# A nanobody against a hemerythrin-like protein

The target is a hemerythrin-like domain-containing protein from Opisthokonta.

Target sequence: MSGNNVDVTERVIIDHNDIKQAYEKVKALPDDEAEKWFNQLLWTIARHSAAEELVLYPLLEKTGQIGKELADKSREDHLKTKVALSEMDGKPMSAMQRQKIDVMMQDLLEHIAMEESAGGDLDQLRKAIPRDELVSQGNSFERTKMLVPTHAHPSAPDKPPFETVVGLLTAPIDKLRDLFRSFPDQAEVKSNRDQQ

Starting nanobody, numbered sequentially along the chain: QVQLQESGGGLVQAGGSLRLSCAVSGSIFRILFLDWYRQAPGKQRELVASLSYDGETLYADSVKGRFTITRDNAKNTVYLQMNSLKPEDTAVYYCHAQQLITEGYPRLENYWGQGTQVTVSS

Modelled complex:
Amino acid sequence: MSGNNVDVTERVIIDHNDIKQAYEKVKALPDDEAEKWFNQLLWTIARHSAAEELVLYPLLEKTGQIGKELADKSREDHLKTKVALSEMDGKPMSAMQRQKIDVMMQDLLEHIAMEESAGGDLDQLRKAIPRDELVSQGNSFERTKMLVPTHAHPSAPDKPPFETVVGLLTAPIDKLRDLFRSFPDQAEVKSNRDQQ
Amino acid sequence: QVQLQESGGGLVQAGGSLRLSCAVSGSIFRILFLDWYRQAPGKQRELVASLSYDGETLYADSVKGRFTITRDNAKNTVYLQMNSLKPEDTAVYYCHAQQLITEGYPRLENYWGQGTQVTVSS
């Protein structure tokens, strides 16, 4: 269990770096290879965003009014990214697709910079939340990314289906509940193997 | 809300064994993870063992092969069997649960027990 003493703010930065690295590959490679790295980028963004919405932003809101305002702004930024990604769904890599990716990434990188800045989301958490809780929330953050569904058995996806990743990114909160429904309800209610 | 109550801590000789219990009560619907953490004086709290809703387990490297997390669904109790104990295992052990809450923005809520002391003498 690598990094079990890593707080949630550090895990967020690790993901942000993974996003940046995948984007550099998209920019640097020919269309057919860049398309593979764009799929990786989308998958990384989707899992990261879900974990932020389920774990990070609720924690941030608990820090008070400043935290609530930061969380609200961050959710708004996430919606912009979700809209942009929905417009790219299913389209092959091309000069036009690259332009759309670059515009989306400009906005996403600004959001990332705000979250990491002094007075931003991560700074507020470090100031307001004890380190022991930040570490346990880091474990929660990583485990939550594992709850984001893949279409194959869990160890498969260096190439997730584009429509599923965009669907998750564009899903309203109620659809996100539907994705998680299959884990807890079936384990606790339907199966006698799990017995209460 | 979920309530967690640990028991079973105490003093034990190095090489010995101890079993911790965590009674889980309250609104236990959609508990996705049940965990044991520990904290020695002056150190960070660390994850020791985790049990997911689907039965998967995970252990810190320092305890792998010596500790086993299990549950008894009939009793709503999680156990940590600790074998081959070392002085380095001396810590307060905490039960922890994560529950998915779907009212409003979906989120994971965290619950902690009060802890039980484990002391391993050399």
């Amino acid at each position: 269990m690598s990094g079990n003493n890593v707080d949630v703010t550090e895990r967020v930065i690790i993901d942000h770096n993974d996003i940046k690295q995948a984007y550099e590959k998209v920019k640097a490679l020919p269309d057919d290879e860049a398309e593979k790295w764009f799929n990786q980028l989308l998958w990384t963004i989707a899992r990261h965003s879900a974990a932020e919405e389920l774990v990070l932003y609720p924690l941030l809101e608990k820090t008070g009014q400043i935290g609530k305002e930061l969380a609200d702004k961050s959710r708004e930024d996430h919606l912009k990214t979700k809209v942009a990604l929905s417009e790219m769904d299913g389209k092959p890599m091309s000069a036009m697709q690259r332009q759309k990716i670059d515009v989306m990434m400009q906005d996403l990188l600004e959001h990332i910079a705000m979250e990491e800045s002094a007075g931003g989301d991560l700074d507020q958490l470090r100031k307001a939340i004890p380190r022991d809780e930040l570490v346990s929330q880091g474990n929660s953050f990583e485990r939550t990314k594992m709850l984001v569904p893949t279409h194959a058995h869990p160890s498969a996806p260096d190439k997730p289906p584009f429509e599923t990743v965009v669907g998750l990114l564009t899903a309203p909160i109620d659809k996100l509940r539907d994705l998680f429904r299959s884990f807890p309800d079936q384990a606790e209610v339907k199966s006698n193997r799990d017995q209460q | 809300q979920v309530q967690l109550q640990e028991s079973g801590g105490g003093l034990v000789q190095a090489g010995g064994s101890l079993r911790l219990s965590c009674a889980v009560s309250g609104s236990i619907f959609r508990i996705l993870f049940l965990d044991w953490y520990r904290q020695a004086p002056g150190k960070q709290r660390e994850l020791v063992a985790s049990l997911s809703y689907d039965g998967e387990t995970l252990y810190a490297d320092s305890v792998k092969g010596r500790f086993t997390i299990t549950r008894d669904n009939a009793k709503n109790t999680v156990y940590l069997q600790m074998n081959s104990l070392k002085p380095e295992d001396t810590a307060v052990y905490y039960c922890h649960a994560q529950q998915l809450i779907t009212e409003g923005y979906p989120r994971l809520e965290n619950y902690w027990g009060q802890g039980t002391q484990v002391t391993v003498s050399s």

Every structure and binding effect here comes from a computer model's assessment of the interface, and none from measurement.

## Around target Arg143

What happens when the starting binder takes D35T+L58I? The mutant ranks higher and becomes the baseline. In CDR1, Asp35 forms a salt bridge with target Arg143, whereas Thr35 has no lasting partner. In CDR2, Leu58 rests on target Met1, and Ile58 lies against Arg143 instead. The binder shifts, and its Leu47 leaves Met1 while its Gln98 stops hydrogen bonding to Arg143. These mostly lost contacts do not explain the gain.

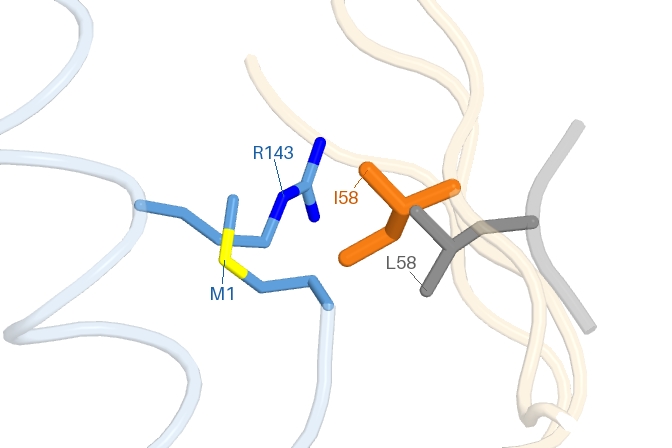
L58I beside target Met1 and Arg143, with the old side chain gray, the new one orange and target residues blue. The close-ups each come from a single predicted structure, whose polar contacts are dashed; the text follows the consensus of the predictions, so the two can differ.

How does this baseline respond to I58Q+P106N? The predicted effect is negative, so both substitutions are dropped. Gln58 only grazes target Arg143, where Ile58 packs. In CDR3, Pro106 has little contact, while Asn106 hydrogen bonds to the backbone of target Leu169. As the binder moves, its Arg45 and Gln98 gain hydrogen bonds to target Ser136 and Arg143, and its Tyr37 loses that to target Asn139. The new bonds may not repay the lost contacts and the loss of proline's rigidity.

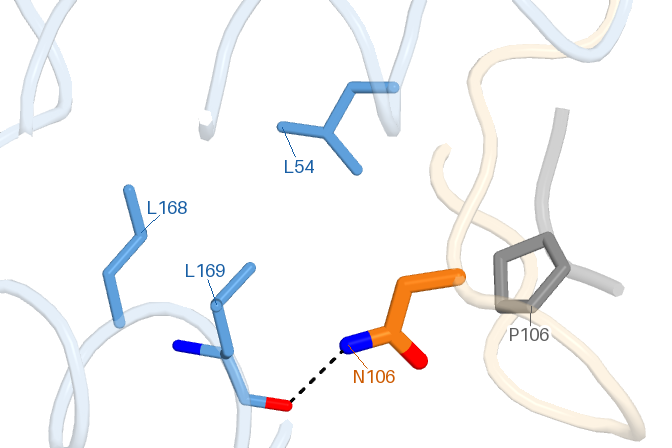
P106N with target Leu54, Leu168 and Leu169.

What about two leucines, T35L+Q98L? This mutant ranks far lower, and the model cannot place it reliably. Thr35 has no steady contact to lose, but Gln98 in CDR3 hydrogen bonds to target Ser140, which a leucine side chain cannot do. Hydrocarbon is plausibly a poor match for this polar patch.

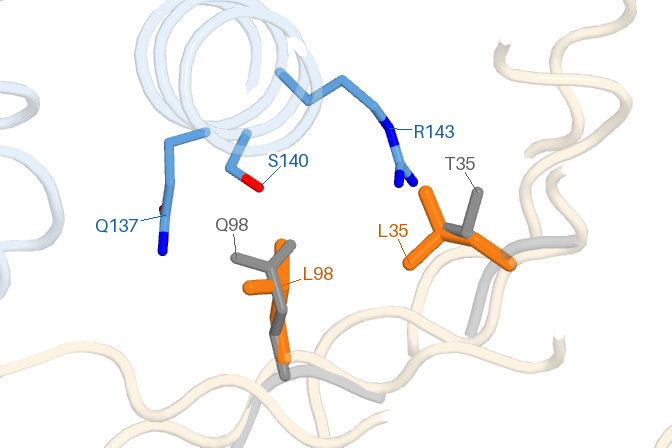
T35L+Q98L laid onto the earlier pose, with target Gln137, Ser140 and Arg143.

Where does F29S+T35D+Q98D+Y105H lead? It is predicted to be beneficial, and all four substitutions enter the baseline. The restored Asp35 regains its salt bridge with target Arg143. Asp98 keeps the hydrogen bond to target Ser140 and also pairs with Arg143. His105 in CDR3 packs on target Arg75 as tyrosine does, and CDR1 position 29 has no regular contact before or after. The binder resettles, bringing its framework Gln44 against target Arg131. Negative charge around Arg143 is a likely explanation, though no substitution is tested alone.

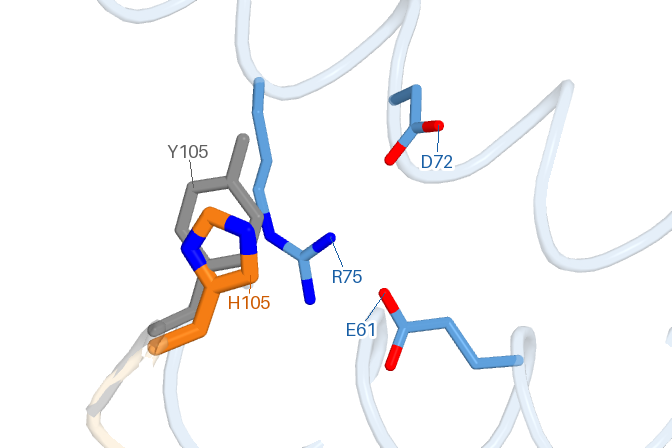
Y105H with target Glu61, Asp72 and Arg75.

What does F33Y+N110H do to that arrangement? It gives a poorer predicted binder and is set aside. Tyr33 in CDR1 preserves phenylalanine's packing on target Arg143 and adds a hydrogen bond to its backbone. Binder Asn110 scarcely reaches target Gln137, whereas His110 packs and hydrogen bonds there. The contacts alone do not account for the decline. In general, a polar group gives up water to enter an interface, so a new hydrogen bond need not be a net gain.

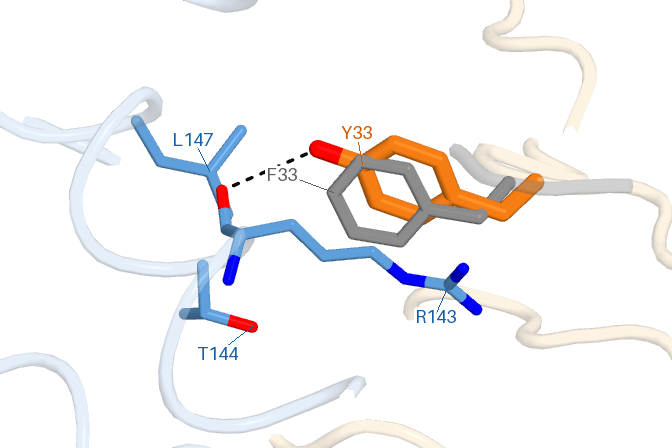
F33Y with target Arg143, Thr144 and Leu147.

## The loops on the target's nonpolar surface

Does it matter which hydrophobic side chains are used, as in Y53M+L100I? The pair is expected to hurt badly. Tyr53 in CDR2 lies against target Leu147 and Phe162, and Leu100 in CDR3 against target Val165. In the mutant the binder shifts and neither replacement holds a contact. Shape probably matters here, since methionine lacks a flat ring and isoleucine branches closer to the backbone than leucine.

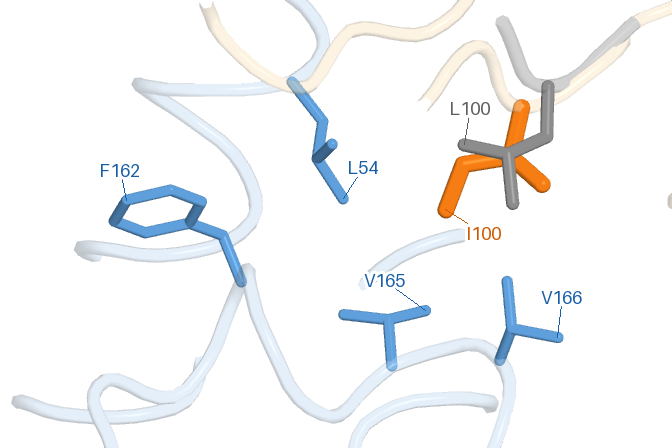
L100I with target Leu54, Phe162, Val165 and Val166.

How does CDR3 fare with T102W+L108Q? The predicted effect is strongly negative. Trp102 packs on target Leu168, which Thr102 only brushes. Gln108 retains leucine's backbone-to-backbone hydrogen bond with target Leu54 and its packing on target Val55, and adds a hydrogen bond to target Thr144. Farther off, framework Arg45 loses its backbone hydrogen bond to target Asp132. That loss may contribute, as may a polar amide in largely nonpolar surroundings.

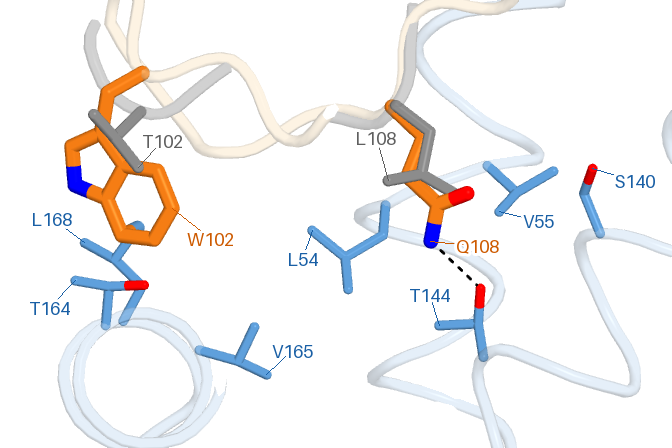
T102W+L108Q with target Leu54, Val55, Thr144 and Leu168.

And if CDR2 and CDR3 change together, in S50R+Y53Q+R107N+L108F? The mutant falls far below the baseline, with no dependable binding geometry. All four original residues touch the target: Ser50 hydrogen bonds to its Arg143, Tyr53 covers its Leu147 and Phe162, Arg107 leans on its Pro58, and Leu108 holds its Leu54 and Val55. Arg50 could repel Arg143, but any of the four may be responsible.

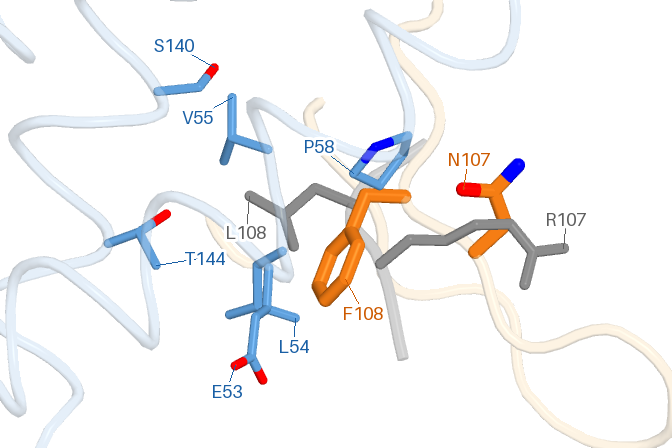
R107N+L108F laid onto the earlier pose, with target Leu54, Val55 and Pro58.

What follows from L32F+F33L+I58N+R107D, spread over all three loops? This is a much poorer predicted binder, and its position is again uncertain. In the baseline, binder Leu32 packs on target Phe162, binder Phe33 and Ile58 on target Arg143, and binder Arg107 on target Pro58. Swapping the CDR1 side chains keeps their combined composition but moves the ring, while the other substitutions offer less hydrocarbon surface. Disrupted packing is a reasonable guess.

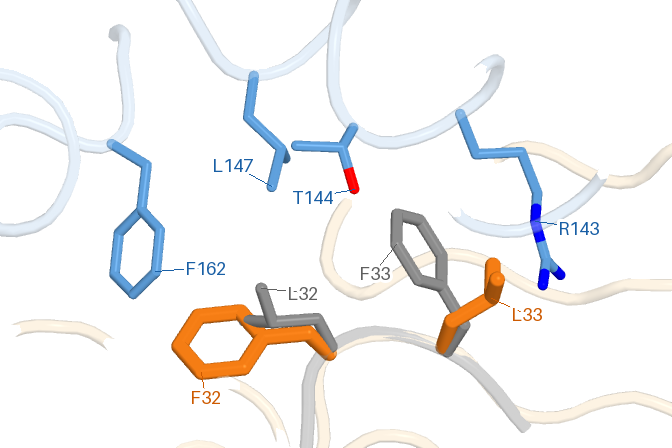
L32F+F33L laid onto the earlier pose, with target Arg143, Leu147 and Phe162.

## Target Arg143 and the flanking patches

What is the effect of S50D+L108F? It is predicted to be highly deleterious. Asp50 replaces serine's hydrogen bond to target Arg143 with a salt bridge and packing. Phe108 keeps the backbone bond to target Leu54, and trades target Val55 for packing on Leu54, Thr144 and Leu147. The contacts look favorable and leave the result unexplained. Perhaps Asp50 crowds negative charge near binder Asp35 and Asp98, or the ring fits less well than leucine.

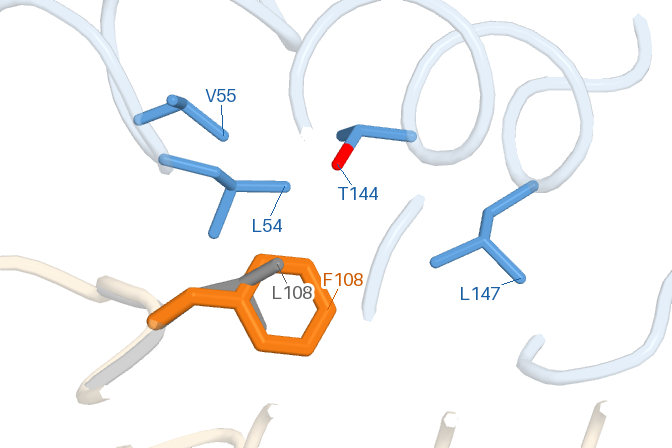
L108F with target Leu54, Val55, Thr144 and Leu147, the old binder laid onto the new pose.

How about D98Y+R107I in CDR3? The mutant ranks much lower, and no convincing complex emerges. Tyrosine is bulky and uncharged, so it cannot reproduce Asp98's salt bridge with target Arg143 and may not suit the hydrogen bond to target Ser140. Isoleucine also replaces the long Arg107 side chain that lies on target Pro58, so the blame cannot be divided.

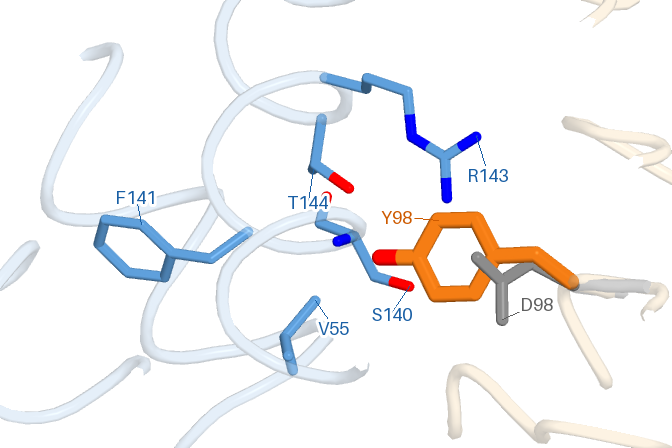
D98Y laid onto the earlier pose, with target Ser140, Arg143 and Thr144.

What becomes of the interface under F33Q+D35G+E56V+P106N? These are expected to hurt greatly, and the binder's placement becomes unreliable. They remove the Phe33 ring and Asp35 charge from target Arg143, along with Pro106, which in this baseline packs on target Leu168. Glu56 in CDR2 has no stable contact. An earlier baseline manages with Thr35, so the missing salt bridge is probably not the whole explanation.

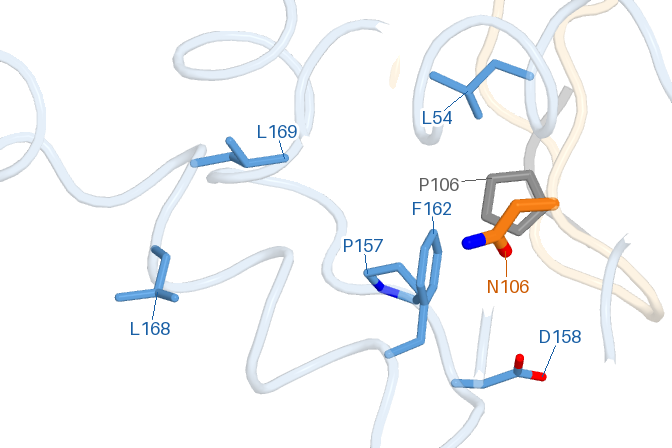
P106N with target Leu54, Phe162, Leu168 and Leu169.

## The edges of CDR1 and CDR2

Where does R30G+I58L stand? It is a better predicted binder and takes over as the baseline. Neither Arg30 nor Gly30 in CDR1 steadily touches the target, and returning to Leu58 gives up isoleucine's packing on target Arg143. The binder shifts, but these contacts offer no reason for the gain. Glycine may let CDR1 settle differently.

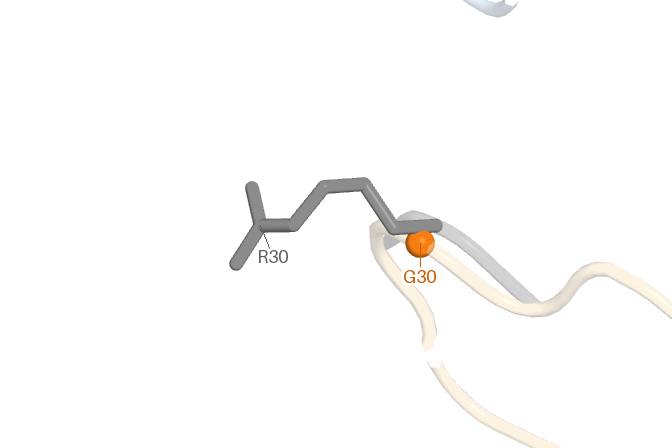
R30G with the old binder laid onto the new pose and no target residue close enough to draw.

What does L32R+D98Y make of the shifted interface? The predicted effect is large and negative, with no trustworthy pose. Binder Leu32 now packs on target Phe180, and arginine would bring a charge to that nonpolar contact. Tyr98 again removes the acid that engages target Ser140 and Arg143. Leucine and tyrosine at binder position 98 appear only in much poorer mutants, suggesting that it needs a compact polar group.

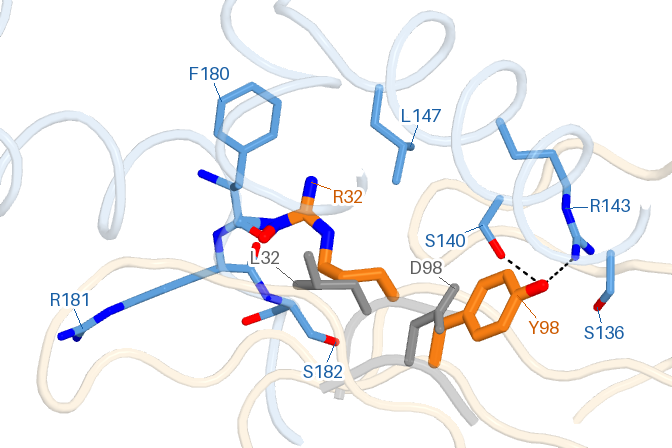
L32R+D98Y with target Ser140, Arg143 and Phe180.

How does CDR2 respond to S50D+D54Y? The mutant ranks well below the baseline, by a wide margin. Asp50 again exchanges a hydrogen bond for a salt bridge with target Arg143. Binder Asp54 has no persistent partner, whereas Tyr54 spreads over target Lys159 to Phe162 and hydrogen bonds to the Pro160 backbone. The binder moves, and its Tyr53 comes off target Leu147. The new contacts may displace a better arrangement, and Asp50 is also suspect, since both mutants carrying it fare badly.

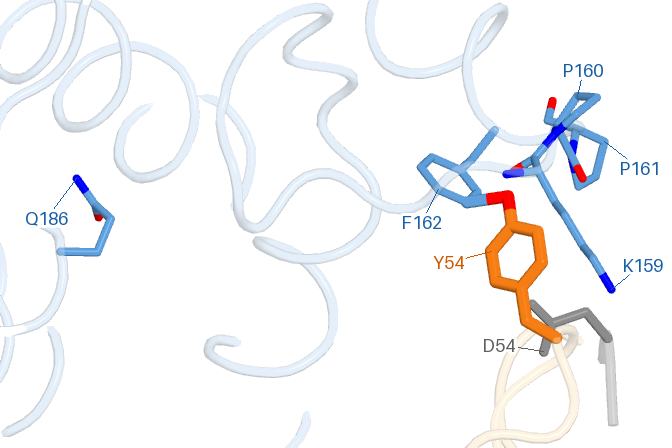
D54Y with target Lys159, Pro160, Pro161 and Phe162.

## What the target wants from a binder

The best design is the baseline reached with R30G+I58L. It differs from the start by F29S+R30G+Q98D+Y105H and ranks far higher, although its predicted interface is only moderately confident.

Final sequence: QVQLQESGGGLVQAGGSLRLSCAVSGSISGILFLDWYRQAPGKQRELVASLSYDGETLYADSVKGRFTITRDNAKNTVYLQMNSLKPEDTAVYYCHADQLITEGHPRLENYWGQGTQVTVSS

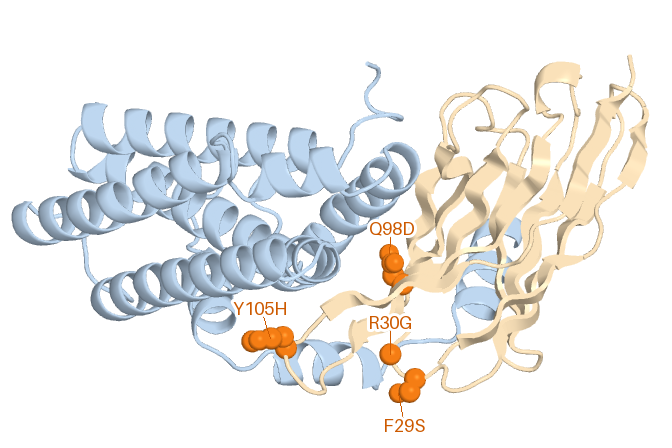
The final complex, with the target pale blue, the binder pale orange and side chains that differ from the start as orange spheres.

The predictions favor surrounding target Arg143 with acids at binder positions 35 and 98, a small hydroxyl at 50 and phenylalanine at 33. Asp98 also hydrogen bonds to target Ser140. On the neighboring helical surface, binder Tyr37, Gln39 and Arg45 supply hydrogen bonds to target Asn139 and Asp132, though these framework residues are never varied.

The nonpolar patches appear to need well-fitted side chains: binder Leu32 on target Phe180, the Tyr53 ring on target Leu147, Phe180 and Phe183, and Leu108 on target Val55, with its backbone bonded to target Leu54. Binder Leu100, Pro106 and Arg107 extend the packing to target Arg177, Ile173 and Pro58, respectively.

Because substitutions always come in groups, the cautions are inferences. The predictions argue against charge at binder position 50, leucine or tyrosine at 98, and replacing Tyr53 or Leu108. They also argue against adding contacts for their own sake, since several mutants gain hydrogen bonds or packing and still rank lower.